# Nanobody recognition of a flavodoxin-like protein

The target is a flavodoxin-like domain-containing protein from Methanobrevibacter, possibly represented here by a single domain. Its binding site spans one face of a helix, the neighbouring strands and adjoining loops.

Target sequence: MNLIIYFSAEGHTKKAAFKLHELISSEIFEIKTEIPYPDDHKKLLEAAKKQWKNREVVELENDINIDKFDTIYLCYPNWFGTLPLAVASFLKSHDFTDKKITAICTHGGSGLGNSLKDIKKLAAGVNIKGSLAIYSEDIK

Starting nanobody (VHH) sequence: QLQLVESGGGLVQAGGSLRLSCTASGSVFAEGWFRQGPGKEREFVAYIVVETGDTYYADSVKGRFTISRDNAKNTLYLQMNSLKSEDTAVYYCAALDSGRPFTVVWGKGTRVTVSS

In silico complex, binder last:
């Protein structure tokens, strides 16, 4: 069974995830943070940069049991050269043994960055099957 | 702008076979077949994720239909064997464009009619 997991603060990654969902038969799950990010782009960047510099643990509001899914499409923006800390929190909290991940990274010009390396570190047991980097302004 | 061109539809006797083709004009991340039978909603048939090679089939066609792709020709195929009257539909190619824009594109469809 297929699962699409996404984290999106500005909506670009959410839109990419739902485009994938239009074609791929799947359940879909949004990673939500306990403390929401600001809607304003400048305030969002300030909040995310502070978290990143301080190596904060980002608490999540929700979760999903991934046991029944063998194939996961993980959708996330590139923040500061890698995946967001919210995504890190989700990956750390699950066992990905016998799970396959395809990474779908949205970006403003930085591509995947180090996100595949970080997925492998954080998602215990995972098999990374593939990846796609999408320029956020190309998502329609 | 990604374009999808289907071909291969037609009239076939029950138990027969057809092969559908869909040629894409650009890069795709995933590509598949959907169908719409008379008076029914459009339904999933099969897809392939080009990046990974993974395939998936609807239960109603599993074991009878085979999806494949010739990446050099940028062409998706659907081999349909052991056709049943229930397979009568317009078959649509759909793709997730991995170029610009990132979006789902649909072909115009090709009609398959299975007679008893």
């Amino acid at each position: 069974m297929n699962l699409i997991i996404y984290f999106s603060a500005e909506g670009h990654t959410k839109k990419a995830a739902f485009k994938l969902h239009e074609l791929i038969s799947s359940e879909i799950f949004e990673i939500k943070t306990e403390i929401p990010y600001p809607d304003d782009h400048k305030k969002l960047l300030e909040a995310a940069k502070k978290q990143w510099k301080n190596r904060e643990v980002v608490e999540l509001e929700n979760d999903i049991n991934i046991d029944k899914f063998d194939t996961i499409y993980l959708c996330y923006p590139n923040w500061f050269g890698t995946l967001p800390l919210a995504v890190a929190s989700f990956l750390k909290s699950h066992d990905f043994t016998d799970k396959k991940i395809t990474a779908i990274c949205t970006h403003g010009g930085s591509g995947l960055g180090n996100s595949l390396k970080d997925i492998k570190k954080l998602a215990a047991g995972v098999n990374i099957k593939g990846s796609l980097a999408i320029y956020s302004e190309d998502i329609k | 702008q990604l374009q999808l061109v289907e071909s291969g539809g037609g009239l076939v006797q029950a138990g027969g076979s057809l092969r559908l083709s869909c040629t894409a004009s650009g890069s795709v991340f995933a590509e598949g077949w959907f169908r719409q039978g008379p008076g029914k909603e459009r339904e999933f048939v099969a897809y392939i994720v080009v990046e990974t090679g993974d395939t998936y089939y609807a239960d109603s066609v599993k074991g009878r239909f085979t999806i494949s792709r010739d990446n050099a020709k940028n062409t998706l195929y659907l081999q349909m064997n052991s056709l049943k009257s229930e397979d009568t539909a317009v078959y649509y190619c759909a793709a997730l464009d991995s170029g610009r824009p990132f979006t789902v594109v649909w072909g115009k469809g090709t009609r398959v009619t299975v007679s008893s």

All structures are predicted, and every effect comes from comparing computed interfaces, not from measurement. Each candidate alters the nanobody and is compared with the reference, the best design so far. Numbering is sequential along each chain and follows no antibody scheme.

## Candidate 1

Combining p.Arg100Glu with p.Val104Ala gives a far poorer predicted binder. In the starting design, Arg100 forms a salt bridge with target Asp138, and Val104 rests against target Glu22. The candidate cannot be placed reliably on the target. Charge repulsion and lost packing are both plausible causes.

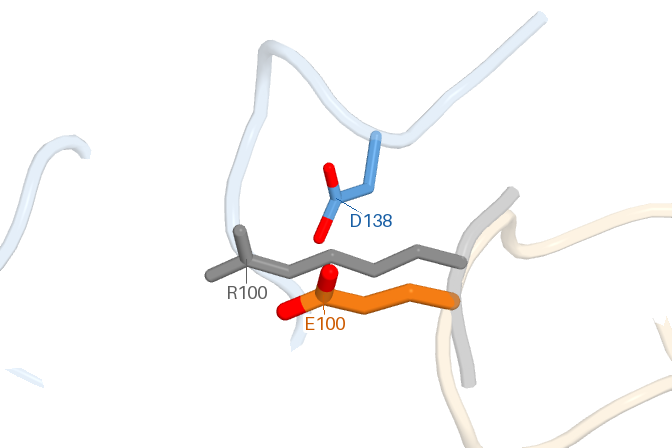
The change p.Arg100Glu near target Asp138, with the old side chain gray, the new one orange and the target blue. The close-ups each come from a single predicted structure, whose polar contacts are dashed; only those that persist from model to model count as bonds in the text.

## Candidate 2

With p.Thr103Val, the modelled interaction gets weaker. Threonine only grazes target Lys19 and Lys140. Valine packs against that Lys140, but the adjacent binder Phe102 loses its backbone hydrogen bond to the same lysine, a loss that may outweigh the added packing.

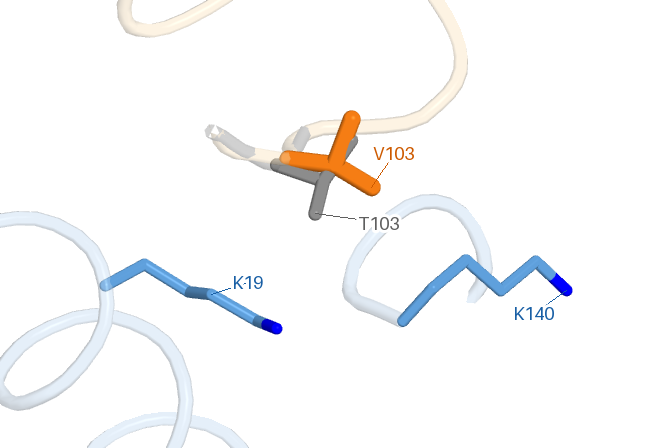
The change p.Thr103Val beside target Lys19 and Lys140.

## Candidate 3

The pair p.Thr52Tyr and p.Asp54Trp ranks worse. Tyrosine keeps threonine's contact with target Lys129, adds Gly130 and hydrogen-bonds to the Ser131 backbone. Tryptophan lies against target Thr71, Lys100 and Lys129, where aspartate makes little contact. However, binder Phe29 loses target Thr102 and Ile104, and binder Glu51 loses its bond to target Ser131. The larger rings may gain their contacts at their neighbours' expense.

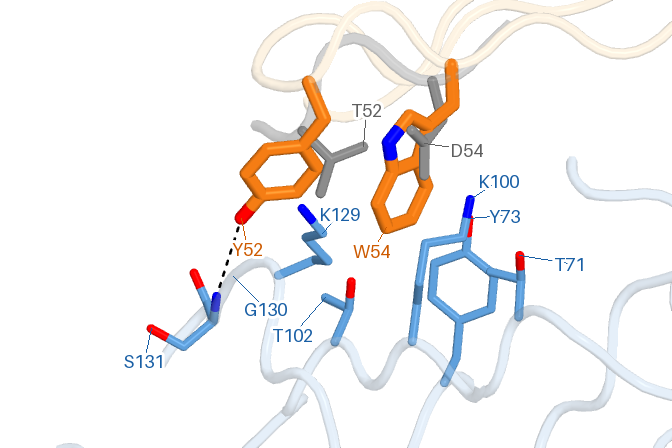
The changes p.Thr52Tyr and p.Asp54Trp among target Thr71, Lys100, Lys129, Gly130 and Ser131.

## Candidate 4

Together, p.Phe29Arg and p.Leu96Phe are predicted to be strongly deleterious. The reference sets Phe29 against target Leu20, Tyr73, Thr102, Ile104 and Leu132, and Leu96 against target Lys19 and Leu20. No trustworthy arrangement emerges for the candidate. A charge probably suits this largely nonpolar patch poorly, though crowding at binder position 96 could also contribute.

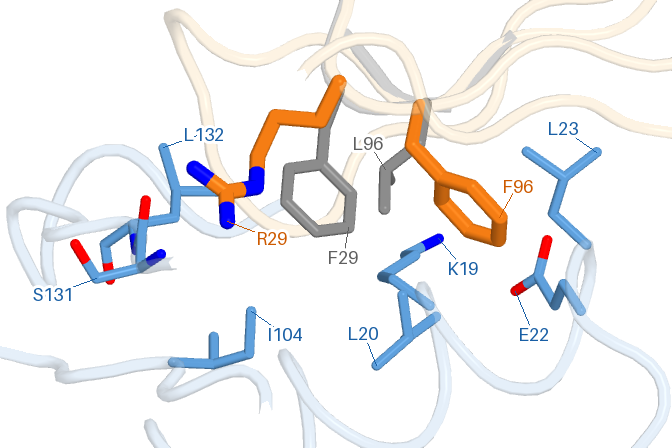
The changes p.Phe29Arg and p.Leu96Phe, overlaid on the reference pose, near target Lys19, Leu20, Ile104 and Leu132.

## Candidate 5

The change p.Phe29Tyr weakens the modelled interaction. The ring retains target Leu20 and Leu132 but loses Tyr73, Thr102 and Ile104, and binder Glu51 no longer bonds to target Ser131. The patch seems to accommodate the added hydroxyl poorly.

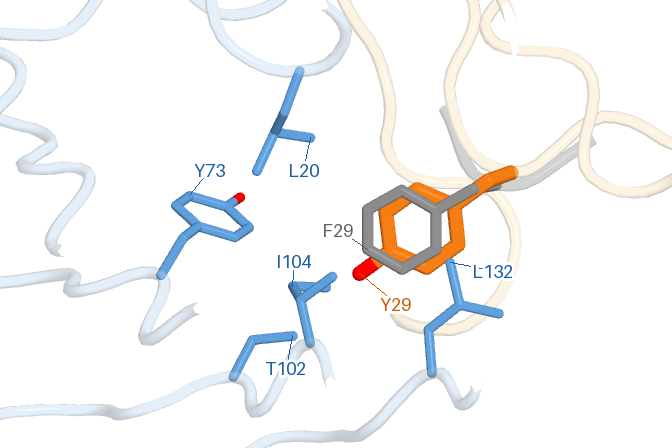
The change p.Phe29Tyr among target Leu20, Tyr73, Thr102, Ile104 and Leu132.

## Candidate 6

A candidate carrying p.Phe102Asn and p.Val104Lys ranks far worse. Binder Phe102 ordinarily touches target Ala16, Lys19, Leu132, Ile134 and Ile139, while its backbone pairs with those of target Asp138 and Lys140. Binder Val104 meets target Glu22. The new complex is too uncertain to interpret. Losing a ring that spans helix and strand is a likely cost, but the lysine's share is unknown.

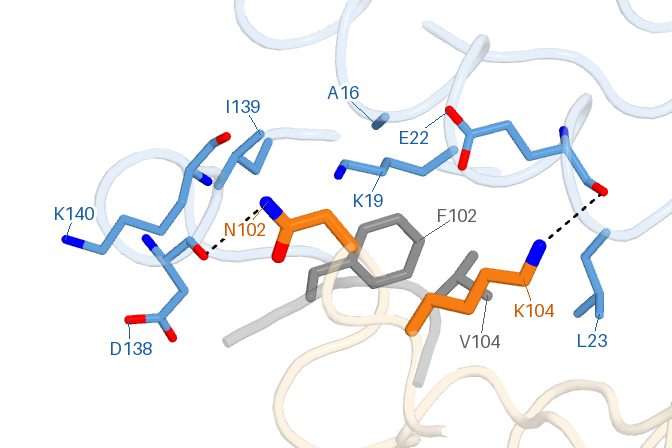
The changes p.Phe102Asn and p.Val104Lys near target Ala16, Lys19, Glu22 and Ile139.

## Candidate 7

With p.Glu31Met, the design ranks better and becomes the reference. Both side chains merely brush target Leu23, although binder Ser98 gains contact with target Leu132. The local contacts do not explain the improvement.

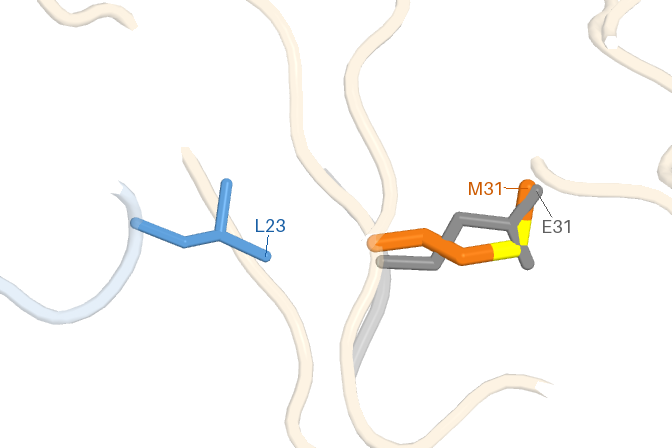
The change p.Glu31Met beside target Leu23.

## Candidate 8

Introducing p.Glu51Gln and p.Thr103Arg strengthens the modelled interaction, and both are carried forward. Glutamine keeps glutamate's contact with target Gly130 and makes a hydrogen bond to the Ser131 backbone that the preceding reference lacks. Arginine, like threonine, lies against target Lys140. Binder Phe44, Val49 and Arg100 gain target Ser25, Tyr73 and Tyr135, respectively, while binder Tyr47 and Ser98 lose some packing. Neither change can be credited alone.

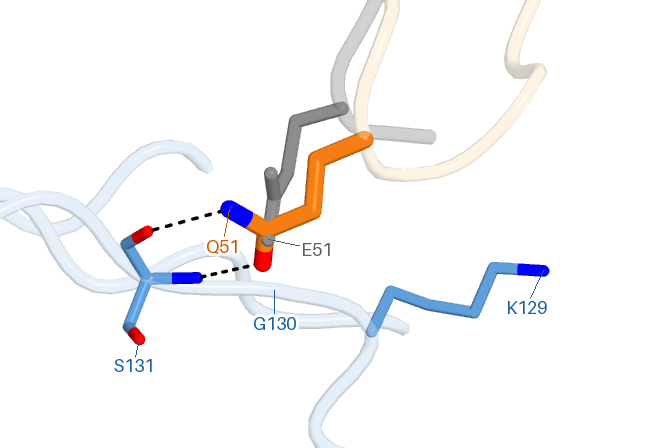
The change p.Glu51Gln beside target Lys129, Gly130 and Ser131.

## Candidate 9

The change p.Arg100Ser yields a poorer predicted binder. Arginine's salt bridge to target Asp138 and its packing there and against Tyr135 give way to a hydrogen bond with Asp138. Binder Arg103 also loses target Lys140. Both reach and charge may matter here.

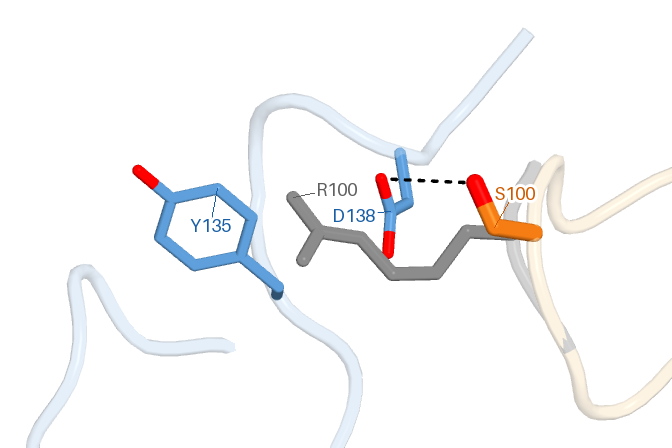
The change p.Arg100Ser near target Tyr135 and Asp138.

## Candidate 10

With p.Asp54Trp and p.Phe102Asn, the modelled interaction gets much weaker. The changes remove the aspartate, which now forms a salt bridge with target Lys100, and the ring lying between target helix and strand. No dependable placement results. Both candidates with binder Asn102 fare very badly, which implicates that change without isolating it.

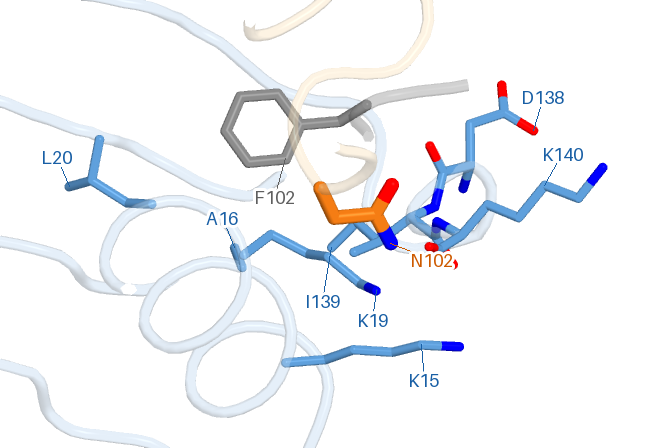
The change p.Phe102Asn, overlaid on the reference pose, near target Ala16, Lys19 and Ile139.

## Candidate 11

The change p.Asp54Glu is predicted to be neutral, so the reference stands. Glutamate preserves the salt bridge with target Lys100 while other contacts rearrange. The flexible lysine can apparently meet an acid of either length.

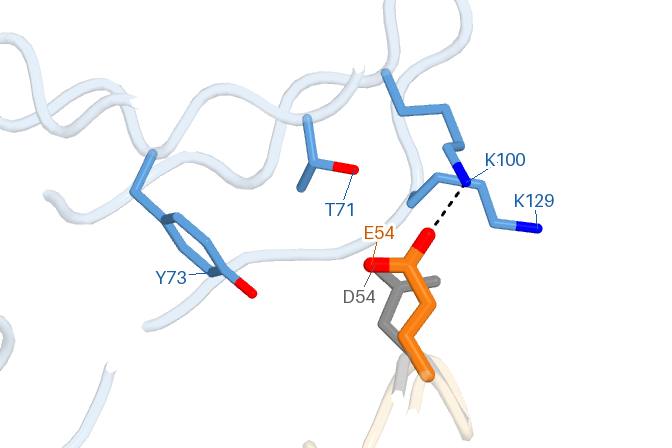
The change p.Asp54Glu among target Thr71, Tyr73, Lys100 and Lys129.

## Candidate 12

Pairing p.Gly32Ala with p.Arg100Thr leaves the ranking about the same, and neither is kept. Threonine trades the salt bridge with target Asp138 for a hydrogen bond and loses Tyr135. Alanine packs against target Leu23, which glycine hardly reaches, and binder Val104 gains target Lys19 and Leu23. Better helix packing may offset the loss of arginine.

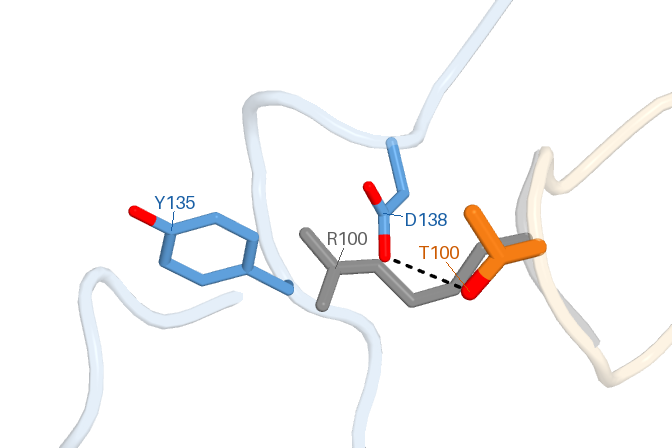
The change p.Arg100Thr near target Tyr135 and Asp138.

## Candidate 13

The combination of p.Phe29Trp and p.Pro101Glu ranks about level with the reference, which is retained. Tryptophan keeps phenylalanine's contacts and adds target Tyr73, while glutamate, like proline, touches target Lys140. Binder Leu96 and Arg100 lose some packing. The nonpolar patch appears to accept a larger ring, with no net gain in this pairing.

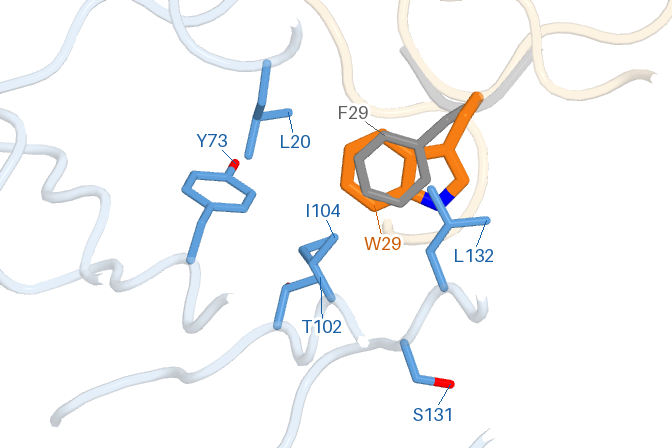
The change p.Phe29Trp among target Leu20, Tyr73, Thr102, Ile104 and Leu132.

## Candidate 14

On its own, p.Asp54Trp is predicted to be deleterious. Tryptophan spreads across target Thr71, Tyr73, Lys100 and Lys129 but gives up the salt bridge to that Lys100. Broader contact seems a poor substitute for polar pairing on this surface.

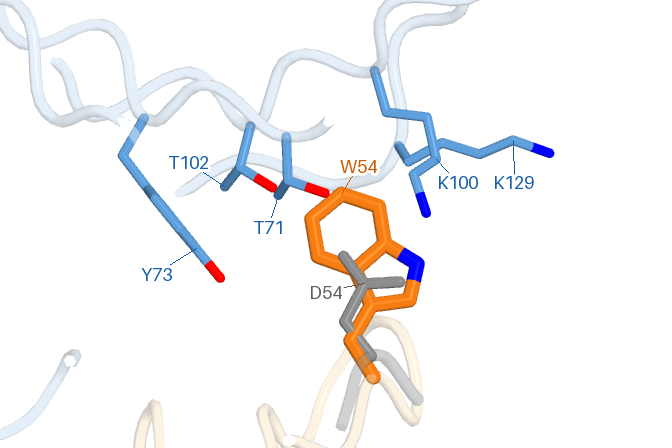
The change p.Asp54Trp among target Thr71, Tyr73, Lys100 and Lys129.

## Candidate 15

The change p.Val104Leu gives a better predicted binder and is carried forward. Leucine keeps valine's contact with target Glu22 and extends to Leu23. Binder Phe29 also gains target Tyr73, and binder Tyr47 gains target Leu23 and Ser25. The longer nonpolar side chain probably fits the helix more closely.

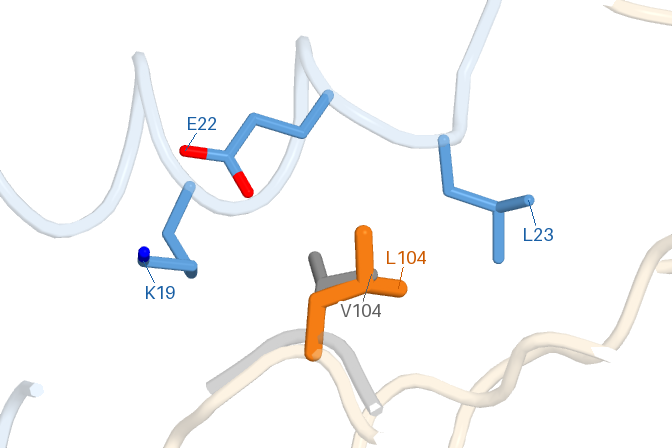
The change p.Val104Leu beside target Lys19, Glu22 and Leu23.

## Candidate 16

With p.Tyr47Thr, the modelled interaction is essentially unchanged, and tyrosine stays. Tyrosine hydrogen-bonds to target Asn2 and covers Leu23, Ile24 and Ser25. Threonine instead touches target Leu23 and bonds to its backbone. Binder Tyr56 takes up target Asn2 and Ile24, which may compensate.

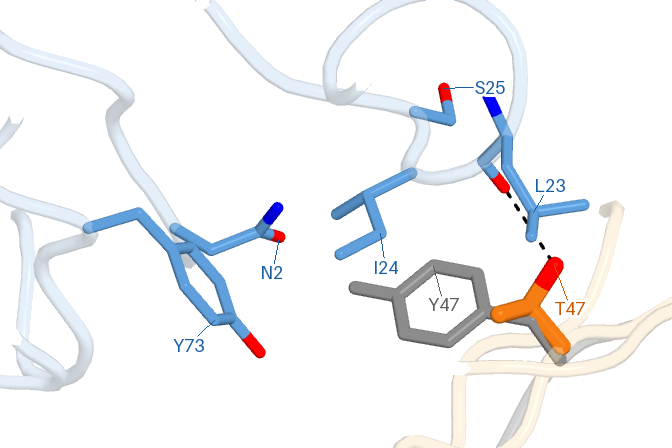
The change p.Tyr47Thr near target Asn2, Leu23, Ile24 and Ser25.

## Candidate 17

Jointly, p.Met31Trp and p.Asp54Gln are predicted to be neutral and are not adopted. Tryptophan, like methionine, scarcely reaches target Leu23. Glutamine replaces the salt bridge to target Lys100 with hydrogen bonds to target Asn2 and Tyr73, suggesting that uncharged polar contacts can also serve here.

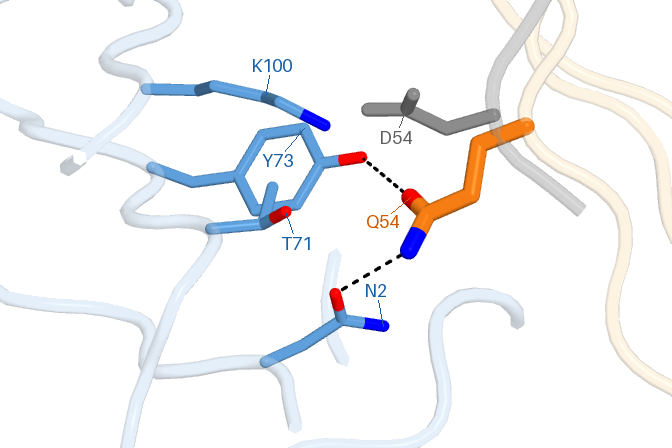
The change p.Asp54Gln among target Asn2, Thr71, Tyr73 and Lys100.

## Candidate 18

The candidate with p.Arg100Lys ranks worse. Lysine still touches target Asp138 but lacks arginine's salt bridge and its contact with target Tyr135. Binder Arg103 also loses target Lys140. Positive charge alone appears insufficient, perhaps because arginine's broad guanidinium group offers better geometry.

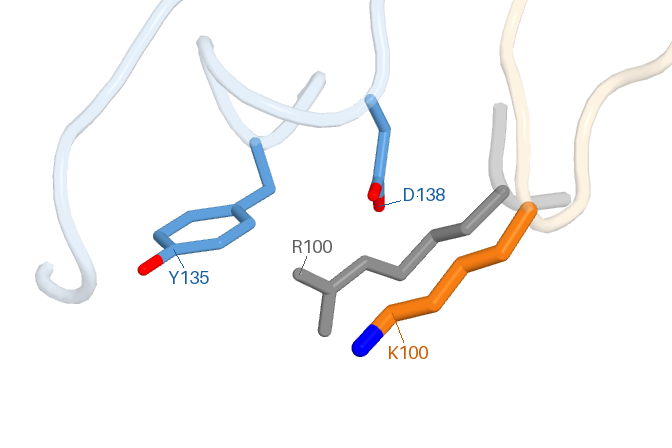
The change p.Arg100Lys near target Tyr135 and Asp138.

## What the target wants from a binder

The best design is candidate 15, which carries p.Glu31Met, p.Glu51Gln, p.Thr103Arg and p.Val104Leu. It ranks far better than the start, and its interface is predicted with confidence.

Final sequence: QLQLVESGGGLVQAGGSLRLSCTASGSVFAMGWFRQGPGKEREFVAYIVVQTGDTYYADSVKGRFTISRDNAKNTLYLQMNSLKSEDTAVYYCAALDSGRPFRLVWGKGTRVTVSS

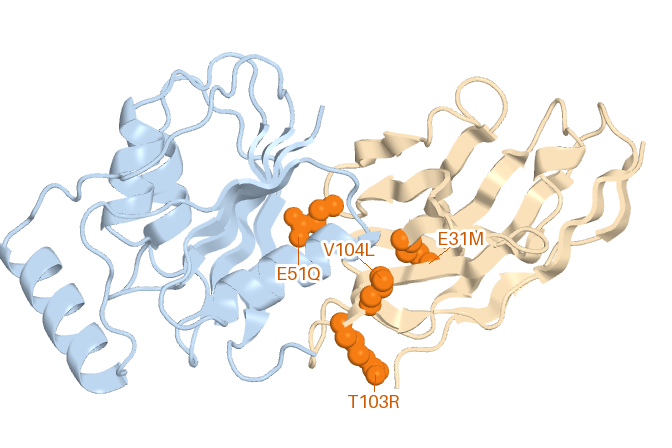
The final complex, with the target pale blue, the binder pale orange and side chains that differ from the start as orange spheres.

The predictions favor a nonpolar centre built on binder Phe29, against the patch around target Leu20 and Ile104, and binder Phe102, which spans helix and strand and pairs its backbone with target Asp138 and Lys140. Binder Leu96 and Leu104 cover the helix, with leucine preferred to valine at 104.

Around this centre, they favor binder Arg100 facing target Asp138, and an acid, or possibly glutamine, at binder position 54 near target Lys100. In the binder, Met31 is preferred to glutamate for unclear reasons, Gln51 and Arg103 help as a pair, and position 47 accepts tyrosine or threonine.

The binder residues that the predictions disfavor individually are Tyr29, Trp54, Ser100, Lys100 and Val103. Arg29, Glu100 and Asn102 also look best avoided, although each appears only alongside another change. Added contact does not by itself improve predicted binding, particularly when it costs an existing salt bridge, a backbone hydrogen bond or the packing of the central rings.